# Binding the helical face of a HEPN domain

A helical surface that mixes charged, amide and hydrocarbon side chains poses a chemical problem: a binder must cover the greasy parts without stranding polar groups away from water. Here that surface belongs to a HEPN domain-containing protein from unclassified Nitrospirota, and the binder is a nanobody. All structures and outcomes below come from a structural model and are plausible but untested predictions.

Target sequence: MESKARDNMNAAQLLTINGLYDSSASRAYYAAYLAAWYHLSNIGIQPGHKTQKGCYYWRHDLFPELLCDEYKLVGPFQMEKFELLYSRRIKADYYIDRVEKEEAANSIQLASDFVLFFLDNKGNPE

Starting nanobody: QVQLQESGGGLVQAGGSLRLSCAASGSTSSIYAYGWYRQAPGKEREFVAGILRSGDTVYADSVKGRFTISRDNDTVYLQMNSLKPEDTAVYYCAAYRFSSRTFAIVEAYWGQGTQVTVSS

Numbering runs sequentially along each chain and follows no antibody scheme. Each mutant is built on the best design so far and compared with it.

## The CDR2 and CDR3 loops

The first mutant is L52E+V58M+F98H+A104Q. In CDR2, Leu52 rests on target Asp7 and Ala11, and Val58 on target Leu15. In CDR3, Phe98 lies against target Asn10 and Gln13, while Ala104 grazes that glutamine. If the binder takes on these changes, its engagement will likely be severely impaired. No reliable pose emerges. A glutamate beside target Asp7 could be repelled, though any of the changes may contribute.

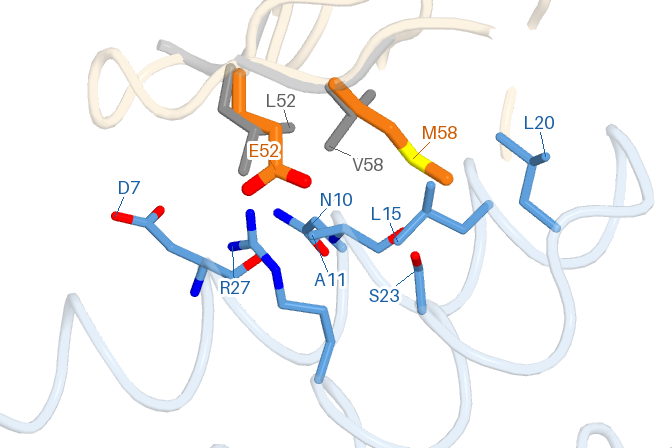
L52E+V58M laid onto the earlier pose near target Asp7, Ala11 and Leu15, with old side chains gray, new ones orange and target residues blue. Here and below, any dashes link polar atoms that lie close in one sampled model; the description keeps to bonds found in a majority of the models.

Y96F alters a CDR3 tyrosine that leans on target Leu14 and Ile17. According to the prediction, this mutant binds about as well as the starting design, which stays. Phe96 keeps the Leu14 contact but not the one with Ile17, suggesting that the hydroxyl is dispensable.

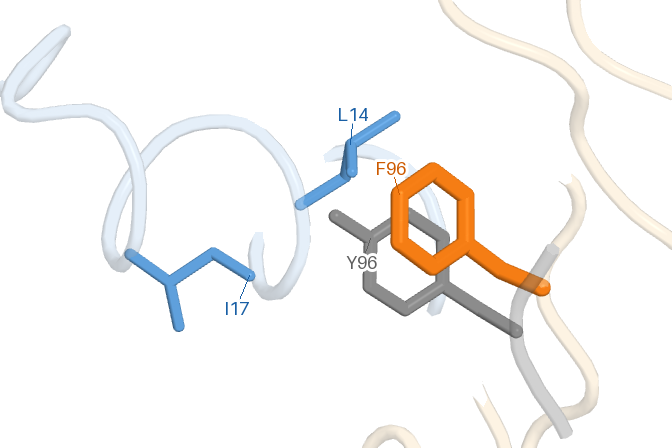
Y96F beside target Leu14 and Ile17.

A108E replaces a CDR3 alanine with no lasting target contact. The binder bearing it is expected to engage about as tightly as before, and the change is not kept. Glu108 also finds no partner, so its charge probably stays in water.

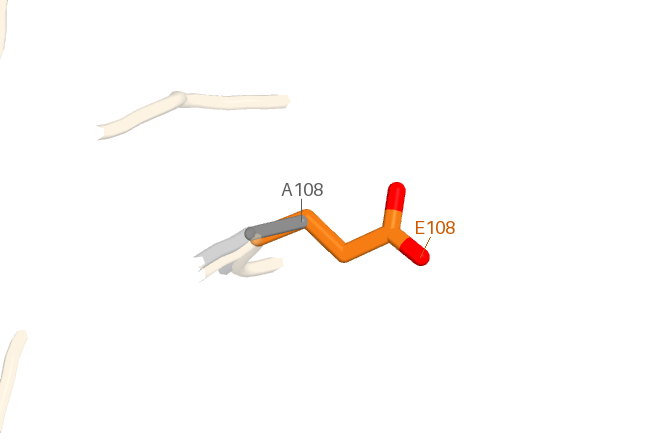
A108E, with no target residue near enough to draw.

T102Q changes a CDR3 threonine that only brushes target Gln13 and Ser112. Computed against the best design so far, the outcome is strongly negative for binding. The model cannot place this mutant with confidence. Such light contacts do not explain the loss; perhaps the branched threonine helps shape the loop.

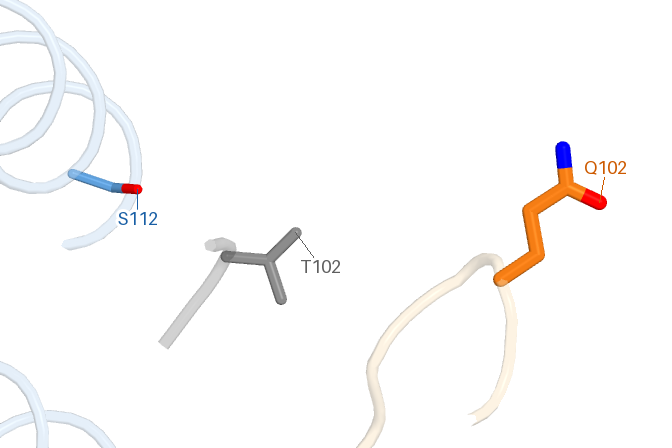
T102Q laid onto the earlier pose beside target Ser112.

Next comes Y32D+R53S+S100D+A104T. Binder Tyr32, in CDR1, grazes target Asn10, and Arg53 has no steady partner. Ser100 makes a backbone hydrogen bond with target Arg6, and Ala104 skims target Gln13. Applied together, these changes yield a predicted tighter binder, and all are carried forward.

Ser53 now hydrogen-bonds to target Asp7, while the other replacements keep their predecessors' contacts. Nearby, binder Leu52 reaches target Asn10, and Ser54 and Thr57 gain backbone hydrogen bonds with target Asp7 and Arg27, respectively. Binder Phe103 and Ile105 ease off target Arg6 and Ile17. A better-seated CDR2 may explain the gain, but no single change can be credited.

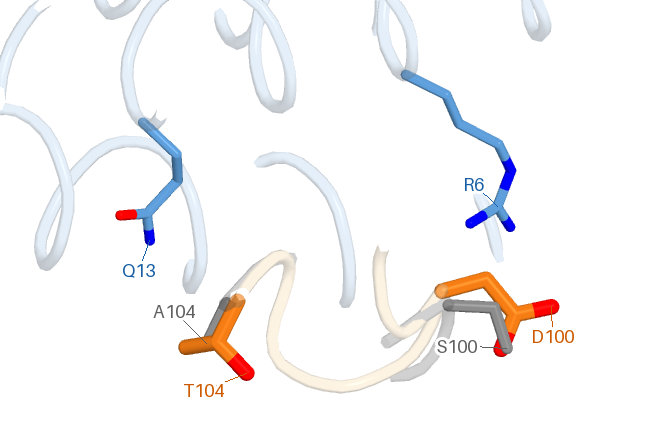
S100D+A104T near target Arg6 and Gln13.

## The aromatic side chains of CDR3 and their neighbors

T57I+Y96R+F98W alters Thr57, with its backbone bond to target Arg27, and the rings lying on target Leu14 (Tyr96) and on Asn10 and Gln13 (Phe98). If the binder adopts this set, engagement will likely be greatly weakened. No dependable pose results. Arginine is a poor chemical match for a leucine, and tryptophan may crowd the helix.

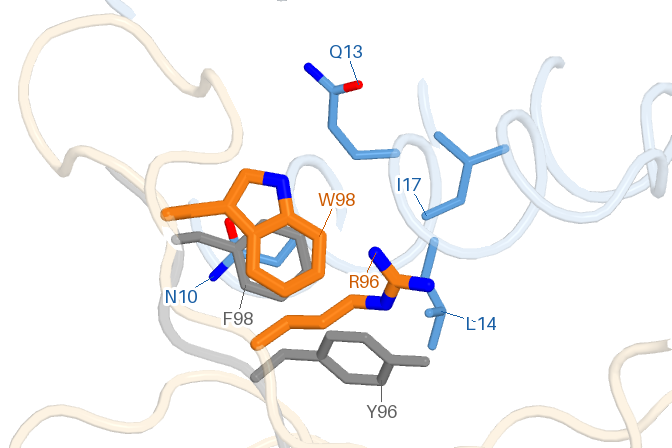
F98W+Y96R with target Asn10, Gln13, Leu14 and Ile17.

In S53R+D56A+F98Y+T104A, the outgoing Ser53 bonds to target Asp7 and Asp56 forms a salt bridge with target Arg27. Phe98 covers target Asn10 and Gln13, and Thr104 brushes the latter. According to the prediction, this mutant binds worse than the best design so far.

Tyr98 keeps the packing and adds a hydrogen bond to the backbone of target Asn10. However, Arg53 finds no steady partner, Ala56 cannot form the salt bridge, and Ser54 loses its backbone bond to target Asp7. The CDR2 losses plausibly outweigh the new bond.

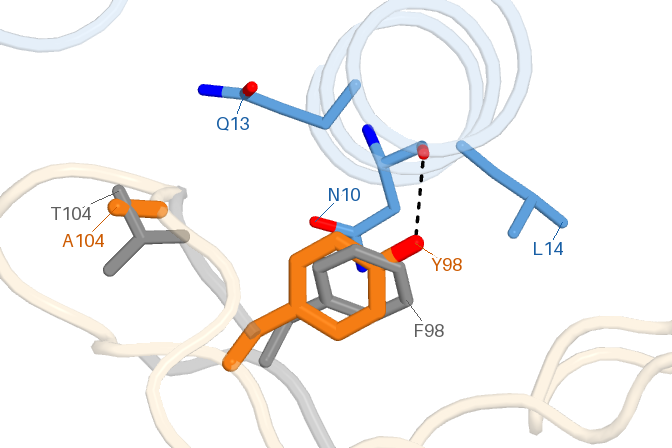
F98Y+T104A near target Asn10, Gln13 and Leu14.

S53Q+Y96W+F98S+F103W replaces the serine bonded to target Asp7 and the rings on target Leu14, Asn10 and Gln13. It also replaces Phe103, which nestles among target Met9, Ser112, Val115 and Leu116. The binder bearing these changes is predicted to engage far less tightly. Its placement is uncertain, so we can only suspect that serine leaves a gap while the tryptophans need more room.

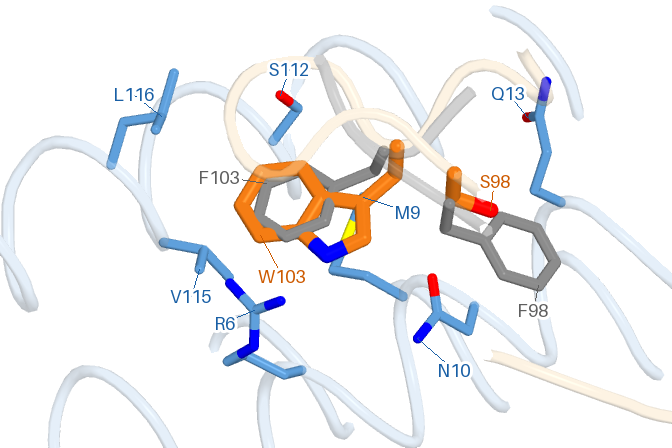
F103W+F98S near target Met9, Asn10, Gln13, Ser112, Val115 and Leu116.

L52K+F98S+F103Y+T104M changes Leu52, now on target Asp7, Asn10 and Ala11, along with Phe98 and Phe103 at the sites just described and Thr104 at the edge of target Gln13. The computed outcome is strongly negative for binding, with no trustworthy pose. Although lysine might pair with target Asp7, the set as a whole probably gives up too much nonpolar packing.

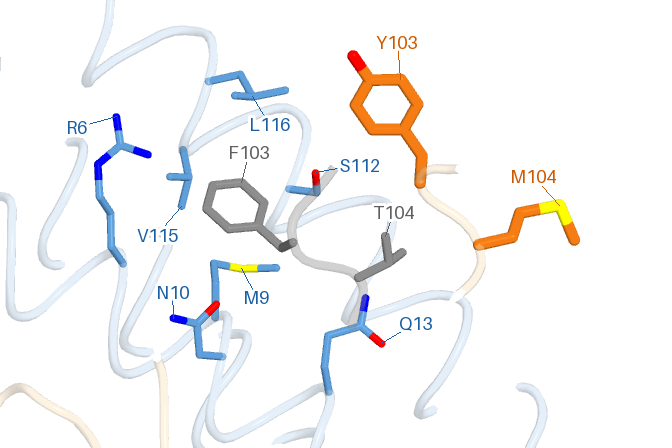
F103Y+T104M laid onto the earlier pose near target Met9, Gln13, Val115 and Leu116.

## Around target Asp7 and across the helices

S54G removes a serine that hydrogen-bonds to target Asp7 through both side chain and backbone. Applied to this binder, it yields a tighter predicted complex and is kept. Gly54 retains only the backbone bond, so the contacts alone do not explain the gain. Glycine allows backbone angles that other residues resist, and may let the turn sit with less strain.

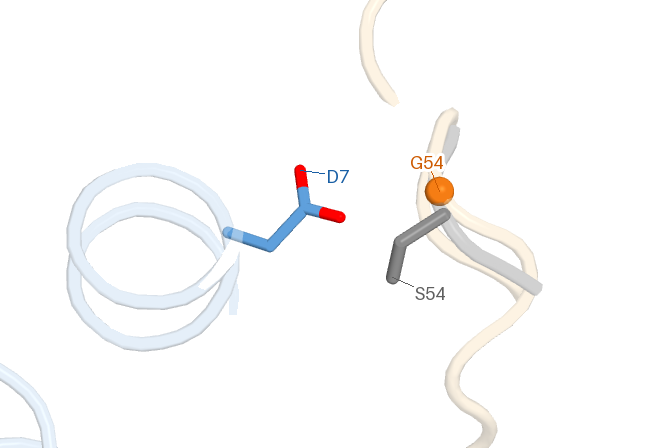
S54G beside target Asp7.

L52F enlarges the side chain resting on target Asp7, Asn10 and Ala11. If the binder takes on this change, its engagement will likely be preserved, and Leu52 stays in place. The ring extends to target Leu14, but binder Ser53 loses its bond to target Asp7. Binder Asp56 gains a hydrogen bond to target Asn8 while pressing against the like-charged Asp7. Repulsion may cancel the benefit of extra packing.

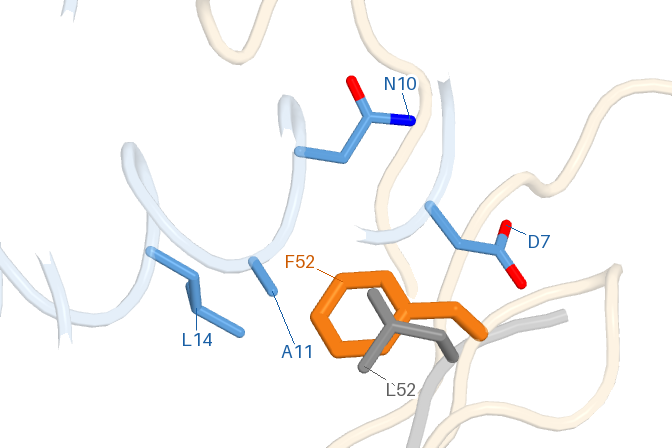
L52F with target Asp7, Asn10, Ala11 and Leu14.

L52F+T102V+F103Y+I105M combines that leucine replacement with changes in CDR3. Thr102 skims target Ser112, Phe103 occupies the patch around target Val115, and Ile105 lightly meets target Gln13 and Ile17. According to the prediction, this mutant binds worse than the best design so far.

Phe52 again reaches target Leu14, and binder Gly55 and Asp56 gain backbone bonds to target Asp7 as Ser53 lets go. Met105 packs against target Ile17, while Val102 makes no steady contact. Tyr103 touches target Met9, Gln109 and Ser112 but leaves Val115 and Leu116. Its hydroxyl may be unwelcome on that greasy patch, though this change is not tested alone.

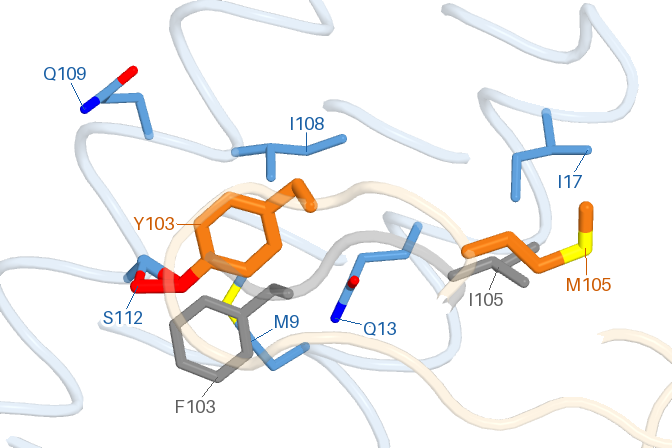
F103Y+I105M near target Met9, Ile17, Gln109 and Ser112, with the old binder laid onto the new pose.

D56Q+V58F+F98S+R101I alters the aspartate paired with target Arg27, the valine on target Leu15, the ring on target Asn10 and Gln13, and an arginine grazing target Ser112 and Leu116. The binder bearing this set is expected to engage far less tightly.

Phe58 spreads over target Ala11, Leu15 and Arg27, but Gln56, Ser98 and Ile101 make only glancing contacts. Binder Ser53 and Gly54 both lose their bonds to target Asp7. The larger residue at 58 may displace CDR2 while the smaller one at 98 uncovers the helix.

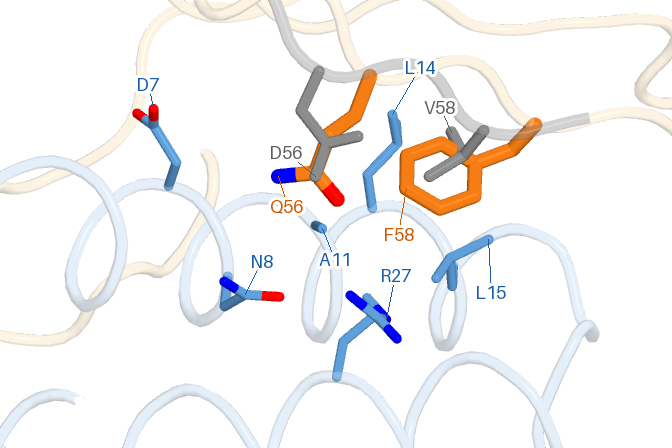
V58F+D56Q near target Asp7, Ala11, Leu15 and Arg27.

L52F+D56T+Y96F changes the leucine on target Asp7, Asn10 and Ala11, the aspartate bridging to target Arg27, and the tyrosine on target Leu14. Computed against the best design so far, the outcome is positive for binding, and all three changes are retained.

Both new rings contact target Leu14. Thr56 gives up the salt bridge but packs on target Asp7, hydrogen-bonding to it through backbone and side chain. Binder Gly55 adds a backbone bond there, Ser53 loses its bond, and Ile105 returns to target Ile17. Since L52F and Y96F each make little difference alone, a reasonable inference is that neutral threonine relieves the repulsion that accompanies Phe52.

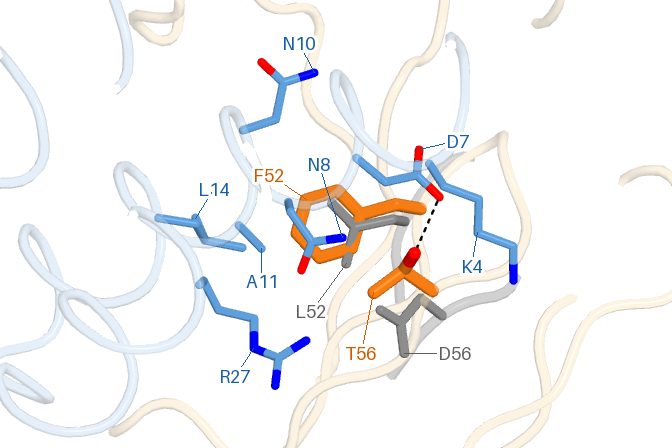
L52F+D56T with target Asp7, Asn10, Ala11, Leu14 and Arg27.

G54R+G55R+F98H+D100Q replaces both glycines whose backbones bond to target Asp7, the ring on target Asn10 and Gln13, and an aspartate now just brushing target Arg6 and Leu116. Applied to this binder, the set yields a much looser predicted complex.

Arg54 keeps its backbone bond and reaches target Ser3, and Ser53 bonds to target Asp7 again, but Arg55 and Thr56 lose their backbone bonds. His98 bonds to the backbone of target Asn10 yet leaves Gln13, while Gln100 remains peripheral. Turn geometry may matter more here than opposite charge.

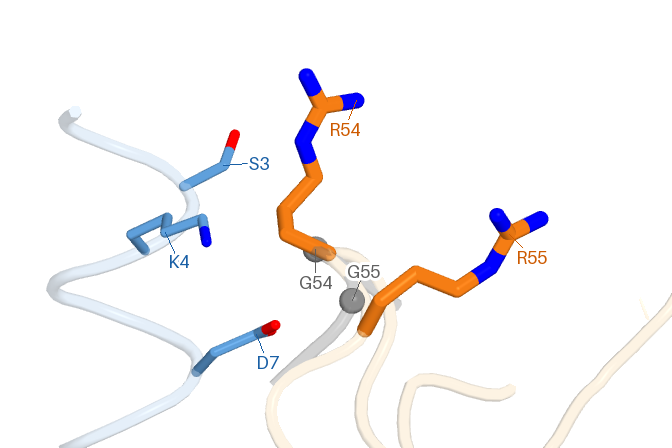
G54R+G55R near target Ser3, Lys4 and Asp7.

V106I lengthens a CDR3 valine with no steady target contact. If the binder takes on this change, engagement will likely be unaffected, so valine stays. Ile106 likewise has no regular partner, which probably explains the indifference.

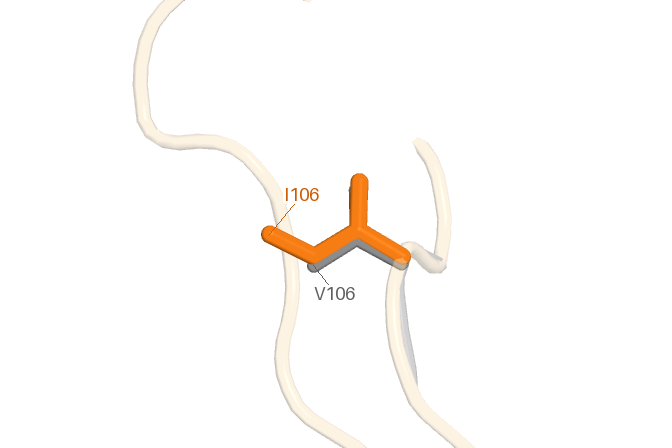
V106I, with no target residue within drawing range.

F52W+S53L+G54L enlarges Phe52, which spans target Asp7, Asn10, Ala11 and Leu14, together with Ser53, which grazes Asp7, and Gly54, which bonds to it. According to the prediction, this mutant binds worse than the best design so far.

Trp52 covers the same residues, Leu53 finds no steady partner, and Leu54 touches target Ser3. Binder Asp100 and Thr102 gain backbone bonds with target Arg6 and Gln13, but positions 54 to 56 lose their hydrogen bonds to Asp7. The added bulk seems to pry the turn away.

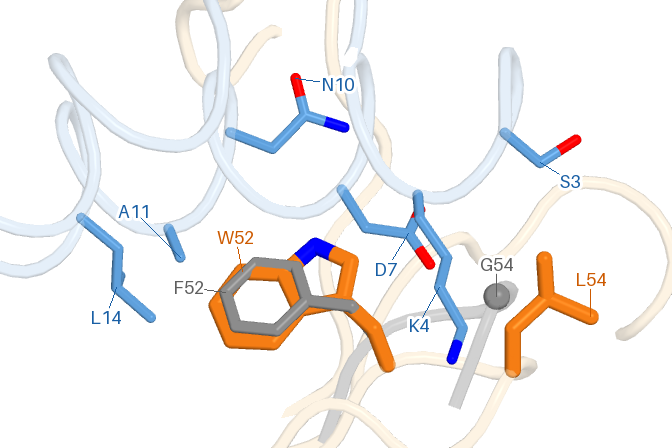
F52W+G54L near target Ser3, Asp7, Asn10, Ala11 and Leu14.

## The whole interface

The best design overall carries Y32D+L52F+R53S+S54G+D56T+Y96F+S100D+A104T. It has a confidently modelled interface and is predicted to bind far better than the starting nanobody.

Final sequence: QVQLQESGGGLVQAGGSLRLSCAASGSTSSIDAYGWYRQAPGKEREFVAGIFSGGTTVYADSVKGRFTISRDNDTVYLQMNSLKPEDTAVYYCAAFRFSDRTFTIVEAYWGQGTQVTVSS

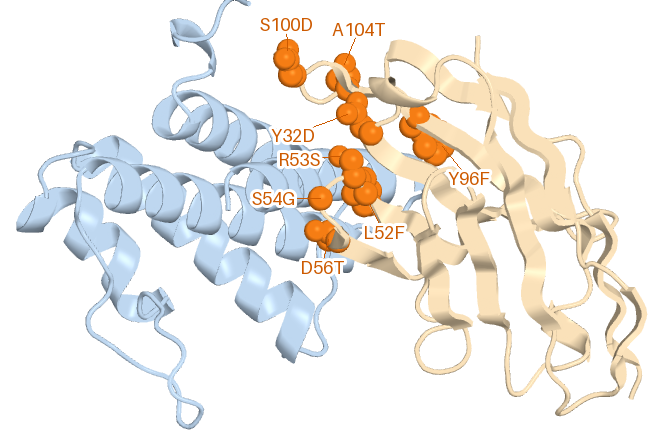
The final complex, with the target pale blue, the binder pale orange and side chains that differ from the start as orange spheres.

The predictions favor a compact, uncharged CDR2 turn around target Asp7, with glycines at binder positions 54 and 55 and a hydrogen-bonding threonine at 56. The salt bridge to target Arg27 appears expendable when this arrangement replaces it.

They also favor nonpolar cover along the helices: binder Phe52 and Phe96 on target Leu14, Val58 on Leu15, Ile105 on Ile17, Phe98 across Asn10 and Gln13, and Phe103 among Met9, Ser112, Val115 and Leu116. The nanobody's framework adds Tyr37, hydrogen-bonded to target Asn18, and Phe47, against Asn18 and Leu20; neither is varied here.

The modelled results argue against glutamine at binder position 102, bulk in the CDR2 turn, charge at 52 or 96, and replacing Phe98 or Phe103, although only the first of these is tested in isolation.